The site on endoribonuclease YbeY, from an unclassified Parcubacteria group organism, posed a problem of mixed chemistry. Its helices and strands set aliphatic and aromatic side chains among charged and polar ones, so a nanobody had to cover hydrophobic surface without leaving polar groups unpaired. All structures and effects reported here came from a prediction model's assessment of the interface, and none was measured.

Target sequence: MTAFRNLTKQKPPVLAWQKLKNYVLGGKYELSLVLAGDRLLKNLNKRYRKKNKSADILSFSLSKNQGEIFINLKRCRRDLAFFYIHGLLHLKGLSHGVKMKNKEEAIMKKFGIKNYGK

Starting nanobody: QVQLQESGGGLVQAGGSLRLSCAASGRTSDVDLLGWFRQAPGTEREFVAAIRVIVSNTYYADSVKGRFTISIDKAKNTVYLQMNSLKPEDTAVYYCAARLGPTGLPRADYWGQGTQVTVSS

Predicted starting complex, target first:
């Protein structure tokens, strides 16, 4: 189950949110996904990472089967699918590195998702 | 420092409803999660429901999903637990809880005194 909230005035791109969550975390995992802007992500980043700047993405594992992802839609619109997959893999327990990068690429290829860097 | 005051407990018949309230006071701007735990005699305190204060995301234990609803009135610093379709196994002392970190539903930093909910068959 994915609880989706868009706190911005921007319309997010169409993306297979639930299918991606189910693929990475399983159908029983309860995800709260929040799309927000600089103000909220800066607040959270300062409070929990002690960094006085806006974050692109923050994720918090609440329990074995419950977690949250906050994405800065304003900063991440072009690469939203990548950031979402990145957040899902972090909640699954992966750390930065070659293994995570390979899984990100494989998932993007499997779901036909292109990286639209401009 | 955060103080939590519960109210709304009582005796209700199975299938009935109750609404619990928890008023938070003190340094409430430091609170990240507000929620409810419960404890029946001879058992450990168990998670019931929580709300992420800043965005109002809600979380429930499997045993109460579809029956209980957590909500918050940020202006009053008050969190509510609407309990519908109550069962005898819901009988417990219900504790309001506050968490000052981004994670950790298993653990709270502040507790209320508790309010008794008794569901008769």
């Amino acid at each position: 189950m994915t609880a989706f909230r868009n706190l911005t005035k921007q319309k997010p791109p169409v993306l297979a949110w639930q299918k991606l969550k189910n693929y990475v975390l399983g159908g029983k995992y309860e995800l709260s996904l929040v799309l927000a802007g600089d103000r909220l992500l800066k607040n959270l980043n300062k409070r929990y990472r002690k960094k006085n700047k806006s974050a692109d993405i923050l994720s918090f594992s609440l329990s074995k089967n419950q977690g949250e992802i906050f994405i800065n839609l304003k900063r991440c619109r072009r690469d939203l699918a990548f950031f979402y997959i990145h957040g899902l893999l972090h909640l699954k327990g992966l750390s930065h590195g070659v293994k995570m990068k390979n899984k990100e690429e494989a998932i993007m290829k499997k779901f036909g998702i292109k990286n639209y860097g401009k | 420092q955060v103080q939590l005051q519960e109210s709304g407990g009582g005796l209700v018949q199975a299938g009935g409803s109750l609404r619990l309230s928890c008023a938070a006071s003190g340094r409430t701007s430091d609170v990240d999660l507000l929620g409810w735990f419960r404890q029946a005699p001879g058992t450990e305190r168990e998670f019931v429901a929580a709300i992420r204060v800043i965005v109002s995301n809600t979380y429930y234990a499997d045993s109460v999903k579809g029956r209980f609803t957590i909500s918050i009135d940020k202006a009053k610093n008050t969190v509510y637990l609407q309990m519908n379709s109550l069962k005898p196994e819901d009988t417990a002392v219900y504790y309001c809880a506050a968490r000052l970190g981004p994670t950790g539903l298993p653990r709270a930093d502040y507790w209320g005194q508790g309010t008794q909910v008794t569901v008769s068959s």

Numbering is sequential along each chain, not by an antibody scheme. Every replacement was in the binder, and each variant was built on and compared with the reference, the best design up to that point.

## Variant 1

S29Q, R52K, V55Y and P102L spanned all three CDRs. Binder S29 had made a backbone hydrogen bond to target R47, and R52 a salt bridge with target E68. Binder V55 had contacted target R5 and F70, while P102 rested on target Y48 and F60. Owing to these replacements, the predicted complex weakened. No reliable pose emerged, leaving the cause unresolved.

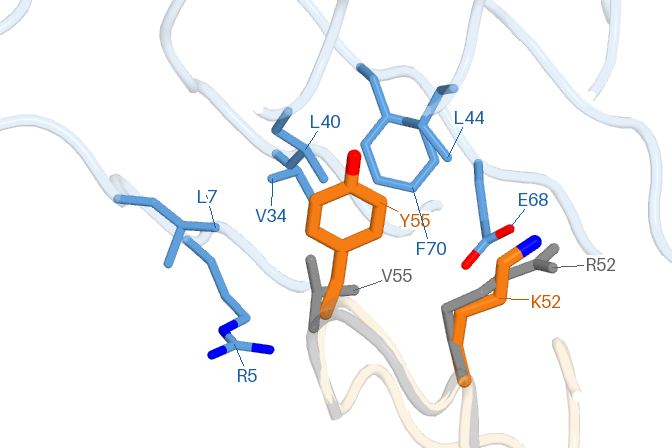
V55Y and R52K on the earlier pose near target R5, E68 and F70, with old side chains gray, new ones orange and target residues blue. Dashes in these pictures mark polar contacts in a single prediction; the text follows the consensus of the predictions, so the two can differ.

## Variant 2

L34V shortened a CDR1 residue with no persistent target contact. In the model, it appeared to enhance binding, and the variant became the reference. V34 also stayed off the target, but binder R52 gained a hydrogen bond to target Y48 and packing on E68, while binder D32 traded its salt bridge with target R47 for packing. The smaller side chain may have let the loops settle differently.

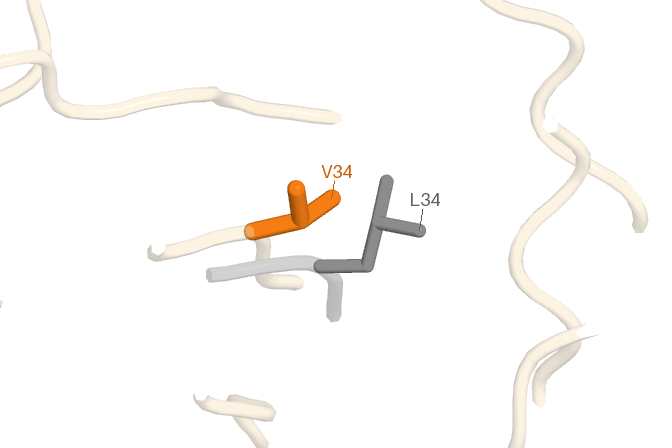
L34V, with no target residue near enough to draw.

## Variant 3

S29D, Y59D and P102I came together. Binder Y59 had hydrogen-bonded to target S32 and E68 and lain against L62 and Q66; binder S29 and P102 had their original contacts. This binder was expected to bind far less avidly than the reference. Its placement was uncertain, although a carboxylate near target E68 would plausibly be repelled.

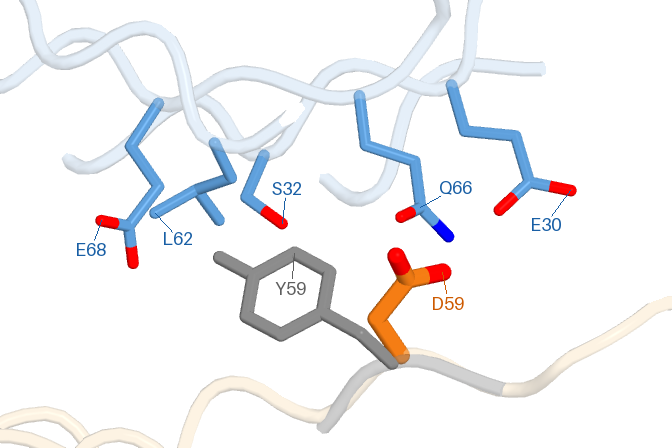
Y59D on the earlier pose, among target E30, S32, L62, Q66 and E68.

## Variant 4

Y59K, L100R and P102Y again replaced the binder's tyrosine and proline, along with a leucine that had only grazed target Y48. The combination was notable for greatly impairing predicted binding. No dependable pose was found, and none of the three could be singled out.

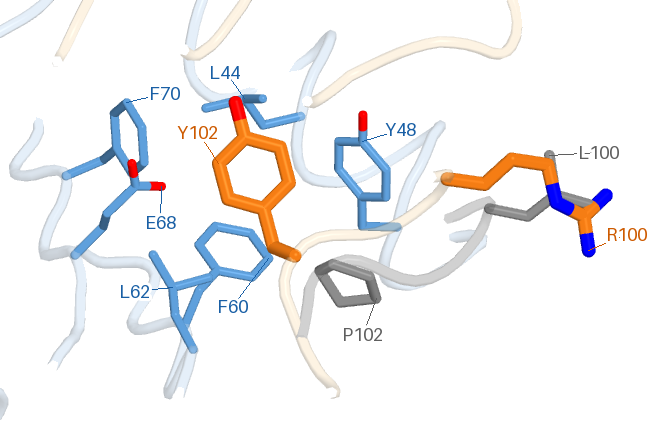
P102Y and L100R near target Y48, F60 and L62.

## Variant 5

N57S shortened a CDR2 residue that had hydrogen-bonded to target R5 and E68. It weakened predicted binding. The model could not place the binder with confidence; perhaps serine was too short to bridge both partners.

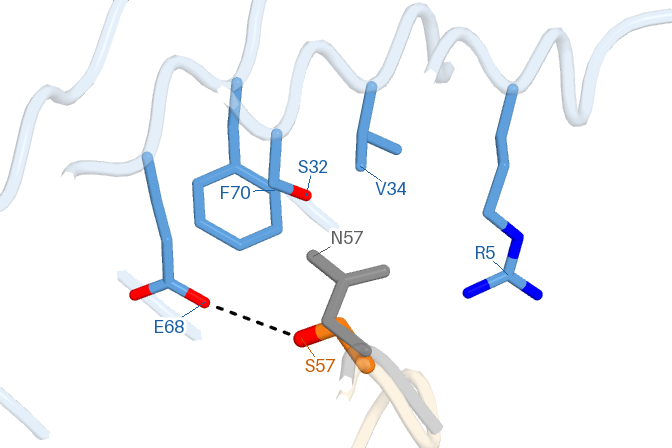
N57S near target R5, S32 and E68.

## Variant 6

V31L and P106G altered binder residues that had brushed target R47 and L62, respectively. With this pair, the modelled complex strengthened, and both were kept. Binder L31 still only brushed target R47, and G106 made no lasting contact. However, binder G104 gained a backbone hydrogen bond with target S61, and binder D32 packed on target Y48. A more flexible CDR3 was one possible explanation.

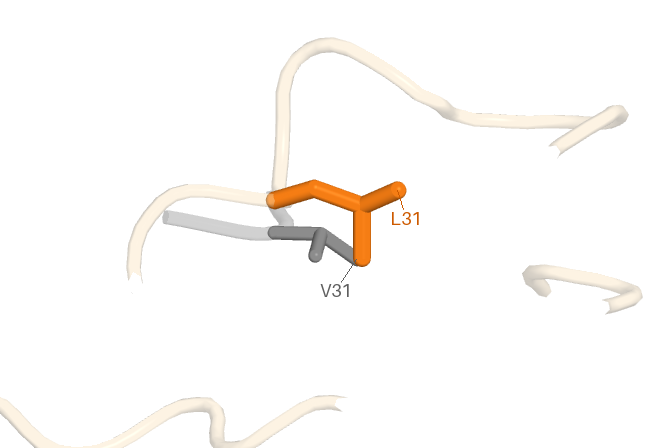
V31L, with no target residue within drawing range.

## Variant 7

S29F, N57S, L100N and G101K were combined. Binder S29 had bonded through backbone to target R47, and N57 to target R5 and E68; binder L100 and G101 had skimmed target Y48. The set appeared to enhance modelled binding, and all four went into the reference.

Binder S57 kept the bond to target E68, F29 had no stable contact, and N100 and K101 remained marginal. Binder L31 now packed on target N43 and L44, which may have supplied the gain. Since N57S alone had been unfavorable, its companions probably compensated for it or changed its setting.

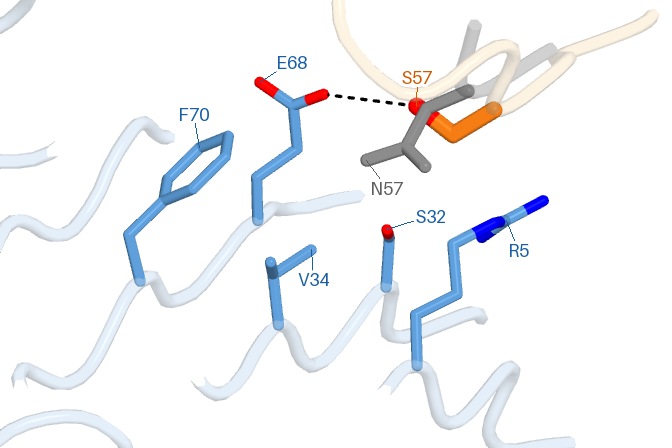
N57S beside target R5, S32 and E68.

## Variant 8

S57G, N100S and G104H followed. Binder S57 had bonded to target E68, N100 had grazed target Y48, and G104 had paired backbones with target S61. The resulting binder was predicted to bind much less avidly. Both hydrogen bonds disappeared, as did binder L31's packing on target N43 and L44, and these losses probably added up.

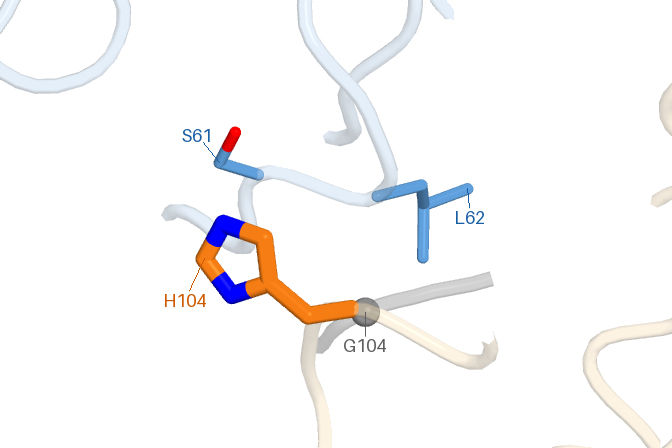
G104H beside target S61 and L62.

## Variant 9

L31A, D32K, Y59F and P102I replaced four contact residues. Binder L31 had lain on target N43, L44 and R47, and D32 had regained its salt bridge with target R47. Binder Y59 had bonded to target E68, and P102 had covered target Y48 and F60. The set stood out for sharply impairing predicted binding. No trustworthy pose resulted, though lost packing, a lost hydroxyl and lysine facing arginine were all plausible costs.

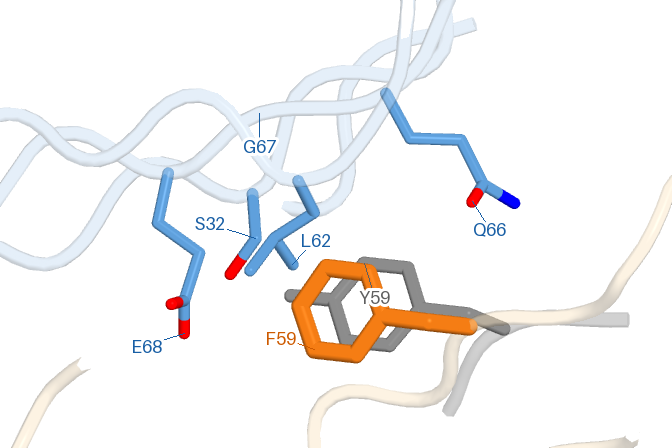
Y59F among target S32, L62, Q66 and E68.

## Variant 10

L31F and P102I enlarged the binder's leucine on the target helix and its proline on target Y48 and F60. The pair weakened computed binding. In a shifted pose, binder F31 lost steady contact, while I102 packed on target R49 and F60 and paired backbones with Y48. Those contacts apparently did not offset the loss of leucine packing and of binder D32's salt bridge.

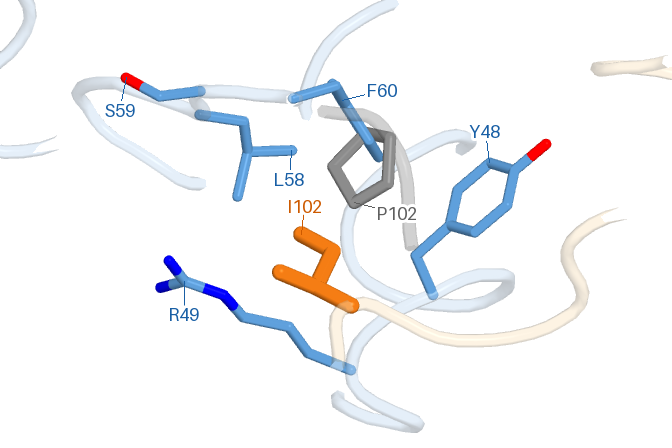
P102I near target Y48, R49 and F60, with the old binder laid onto the new pose.

## Variant 11

Y59M, P102T and T103S changed the binder's tyrosine and proline, plus a threonine that had packed on target F60 and S61. Owing to the three, the predicted complex weakened. The pose moved, and binder M59 packed broadly but made no bond to target E68. Binder T102 and S103 scarcely reached the target, suggesting that CDR3 had lost its hold on the aromatic patch.

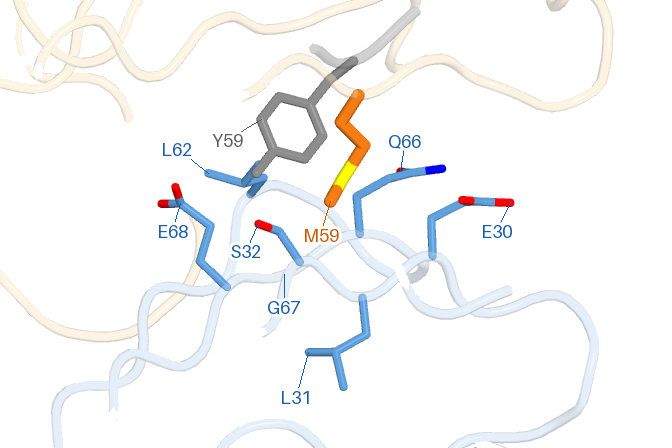
Y59M among target E30, S32, L62, Q66 and E68.

## Variant 12

R27D reversed a binder charge that had sat near the like charge of target R47. In the model, it appeared to impair binding severely. Binder D27 found no steady partner, and binder L31 came off target N43, L44 and R47. The arginine may have supported the CDR1 conformation in a way that outweighed any repulsion.

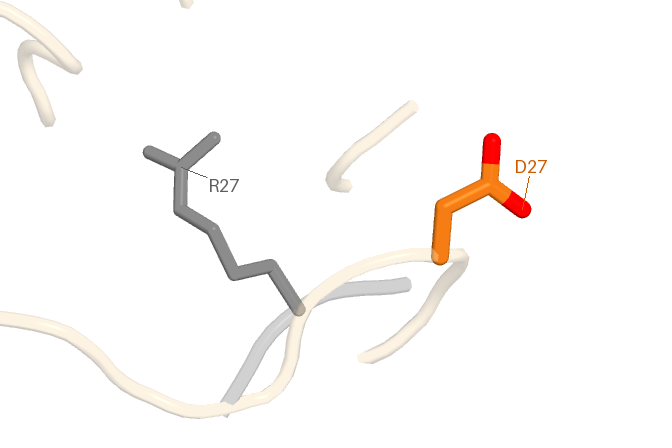
R27D, with the old binder laid onto the new pose and no target residue close enough to show.

## Variant 13

G104F added a ring where the binder's backbone had bonded to target S61. This binder was expected to bind about as avidly as the reference, which was retained. Binder F104 made no stable contact, and binder T103 gained packing on target L62 as binder L105 lost it, perhaps an even exchange.

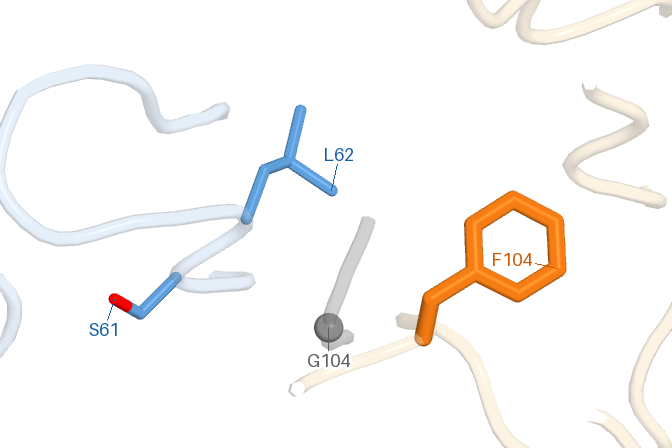
G104F near target S61 and L62.

## Variant 14

R99F, G104F and R107P paired the same glycine replacement with the removal of two CDR3 arginines that had no regular target contact. The set merited attention because it improved predicted binding, and it became the reference. Binder F104 now packed on target L62 and S63, and binder L105 reached target S63. Binder F99 only grazed target R47, and P107 stayed clear. As G104F alone had been neutral, its companions may have reshaped the loop to seat the ring.

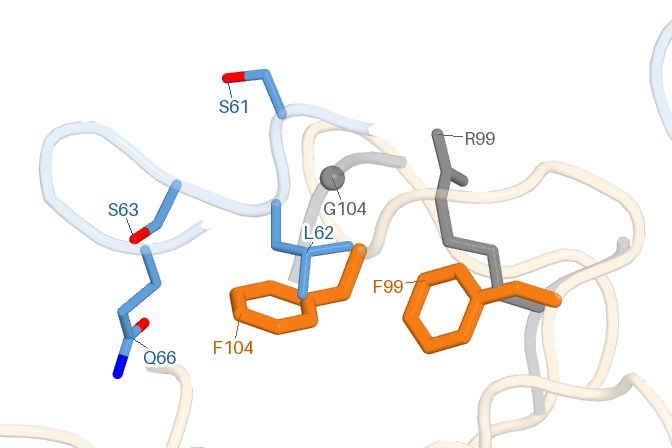
G104F and R99F, with target S61, L62, S63 and Q66.

## Variant 15

D32S and T103R replaced the binder's salt-bridge partner for target R47 and a threonine bonded to the backbone of target S61 and L62. They greatly weakened predicted binding. Binder S32 kept only a hydrogen bond to target R47, and binder R103 hardly met target S61. Two polar anchors were thus diminished, and either could have mattered.

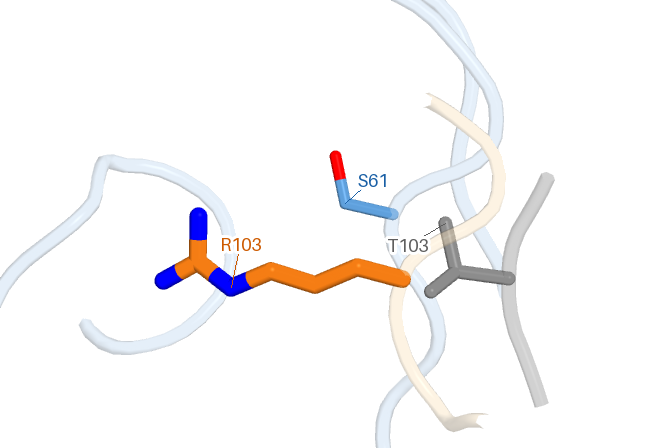
T103R near target S61, with the old binder laid onto the new pose.

## Variant 16

T103W and L105Q changed that threonine and a binder leucine that had packed on target L62 and S63. With both, the modelled complex became much weaker. Binder W103 packed on target L62 without the backbone bonds, and binder Q105 retained only target S63. Bulk seemed a poor substitute for the hydroxyl, and glutamine a poor cover for leucine.

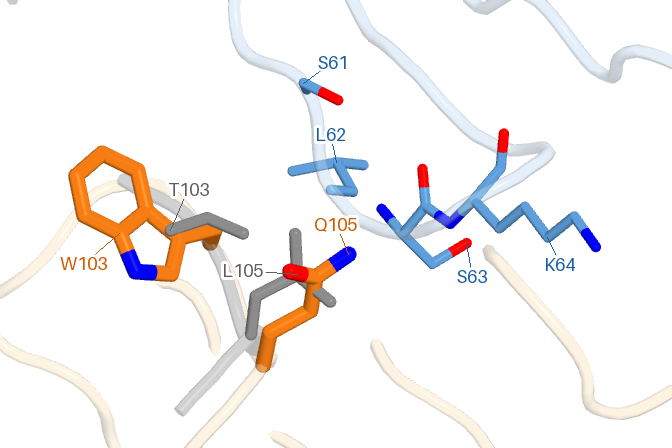
L105Q and T103W along target S61, L62, S63 and K64.

## Variant 17

R27Q, R52S, S56G and P102M were combined. Binder R27 had been near target R47, and R52 had engaged target Y48 and E68. Binder S56 had bonded through backbone to target R5, and P102 had covered target Y48 and F60. The set appeared to impair modelled binding heavily. Binder G56 kept its bond and M102 additionally reached target F70, but binder S52 lost the salt bridge. Binder L31 again left the helix as R27 was replaced, another likely cost.

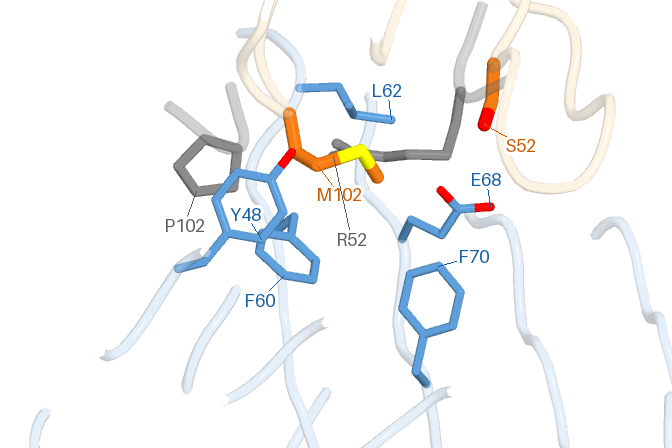
P102M and R52S near target Y48, F60, E68 and F70.

## Variant 18

Y59Q replaced the binder ring that had packed on target S32, L62, Q66 and E68 and hydrogen-bonded to E68. This binder was predicted to bind far less avidly. Binder Q59 kept target L62 and bonded to Q66, but lost S32 and E68. Tyrosine probably suited this spot by offering both a broad face and a distant hydroxyl.

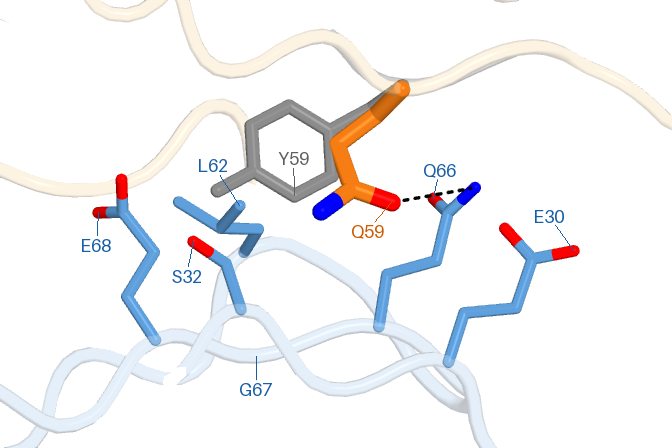
Y59Q among target S32, L62, Q66 and E68.

## The resulting design

Variant 14 was best overall, with a confidently modelled interface and predicted binding far better than the start. It carried S29F, V31L, L34V, N57S, R99F, L100N, G101K, G104F, P106G and R107P.

Final sequence: QVQLQESGGGLVQAGGSLRLSCAASGRTFDLDLVGWFRQAPGTEREFVAAIRVIVSSTYYADSVKGRFTISIDKAKNTVYLQMNSLKPEDTAVYYCAAFNKPTFLGPADYWGQGTQVTVSS

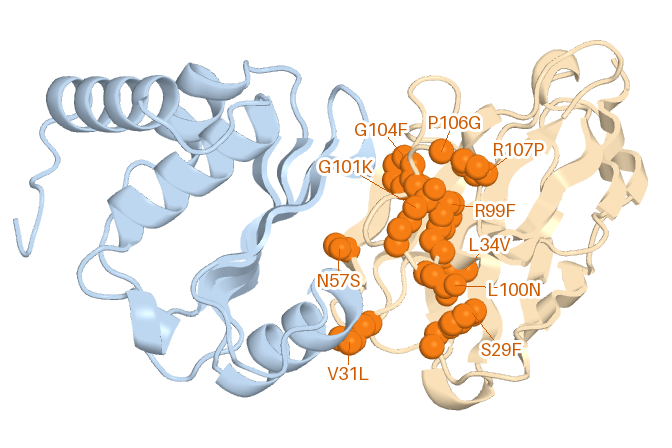
The final complex, with the target pale blue, the binder pale orange and side chains differing from the start as orange spheres.

## What the predictions favored

On the target's helical side, the predictions favored leucine at binder position 31 against target N43, L44 and R47, and aspartate at 32 opposite target R47. Around target E68, they favored binder R52 for charge pairing, a hydrogen-bonding side chain at 57 and tyrosine at 59. Binder I54 and V55 supplied aliphatic cover for target L40, V34 and F70.

In CDR3, the preferred arrangement was proline at 102 on target Y48 and F60, threonine at 103 for the target backbone, and hydrophobic residues at 104 and 105 over target L62 and S63. The phenylalanine at 104 packed there only alongside R99F and R107P.

The predictions argued against shortening Y59 to glutamine or reversing the charge of binder R27, despite its apparent repulsion. Every variant replacing binder P102 or T103 also fared worse, although neither was tested alone. Away from the contacts, valine was preferred to leucine at binder position 34, probably through its effect on the loops.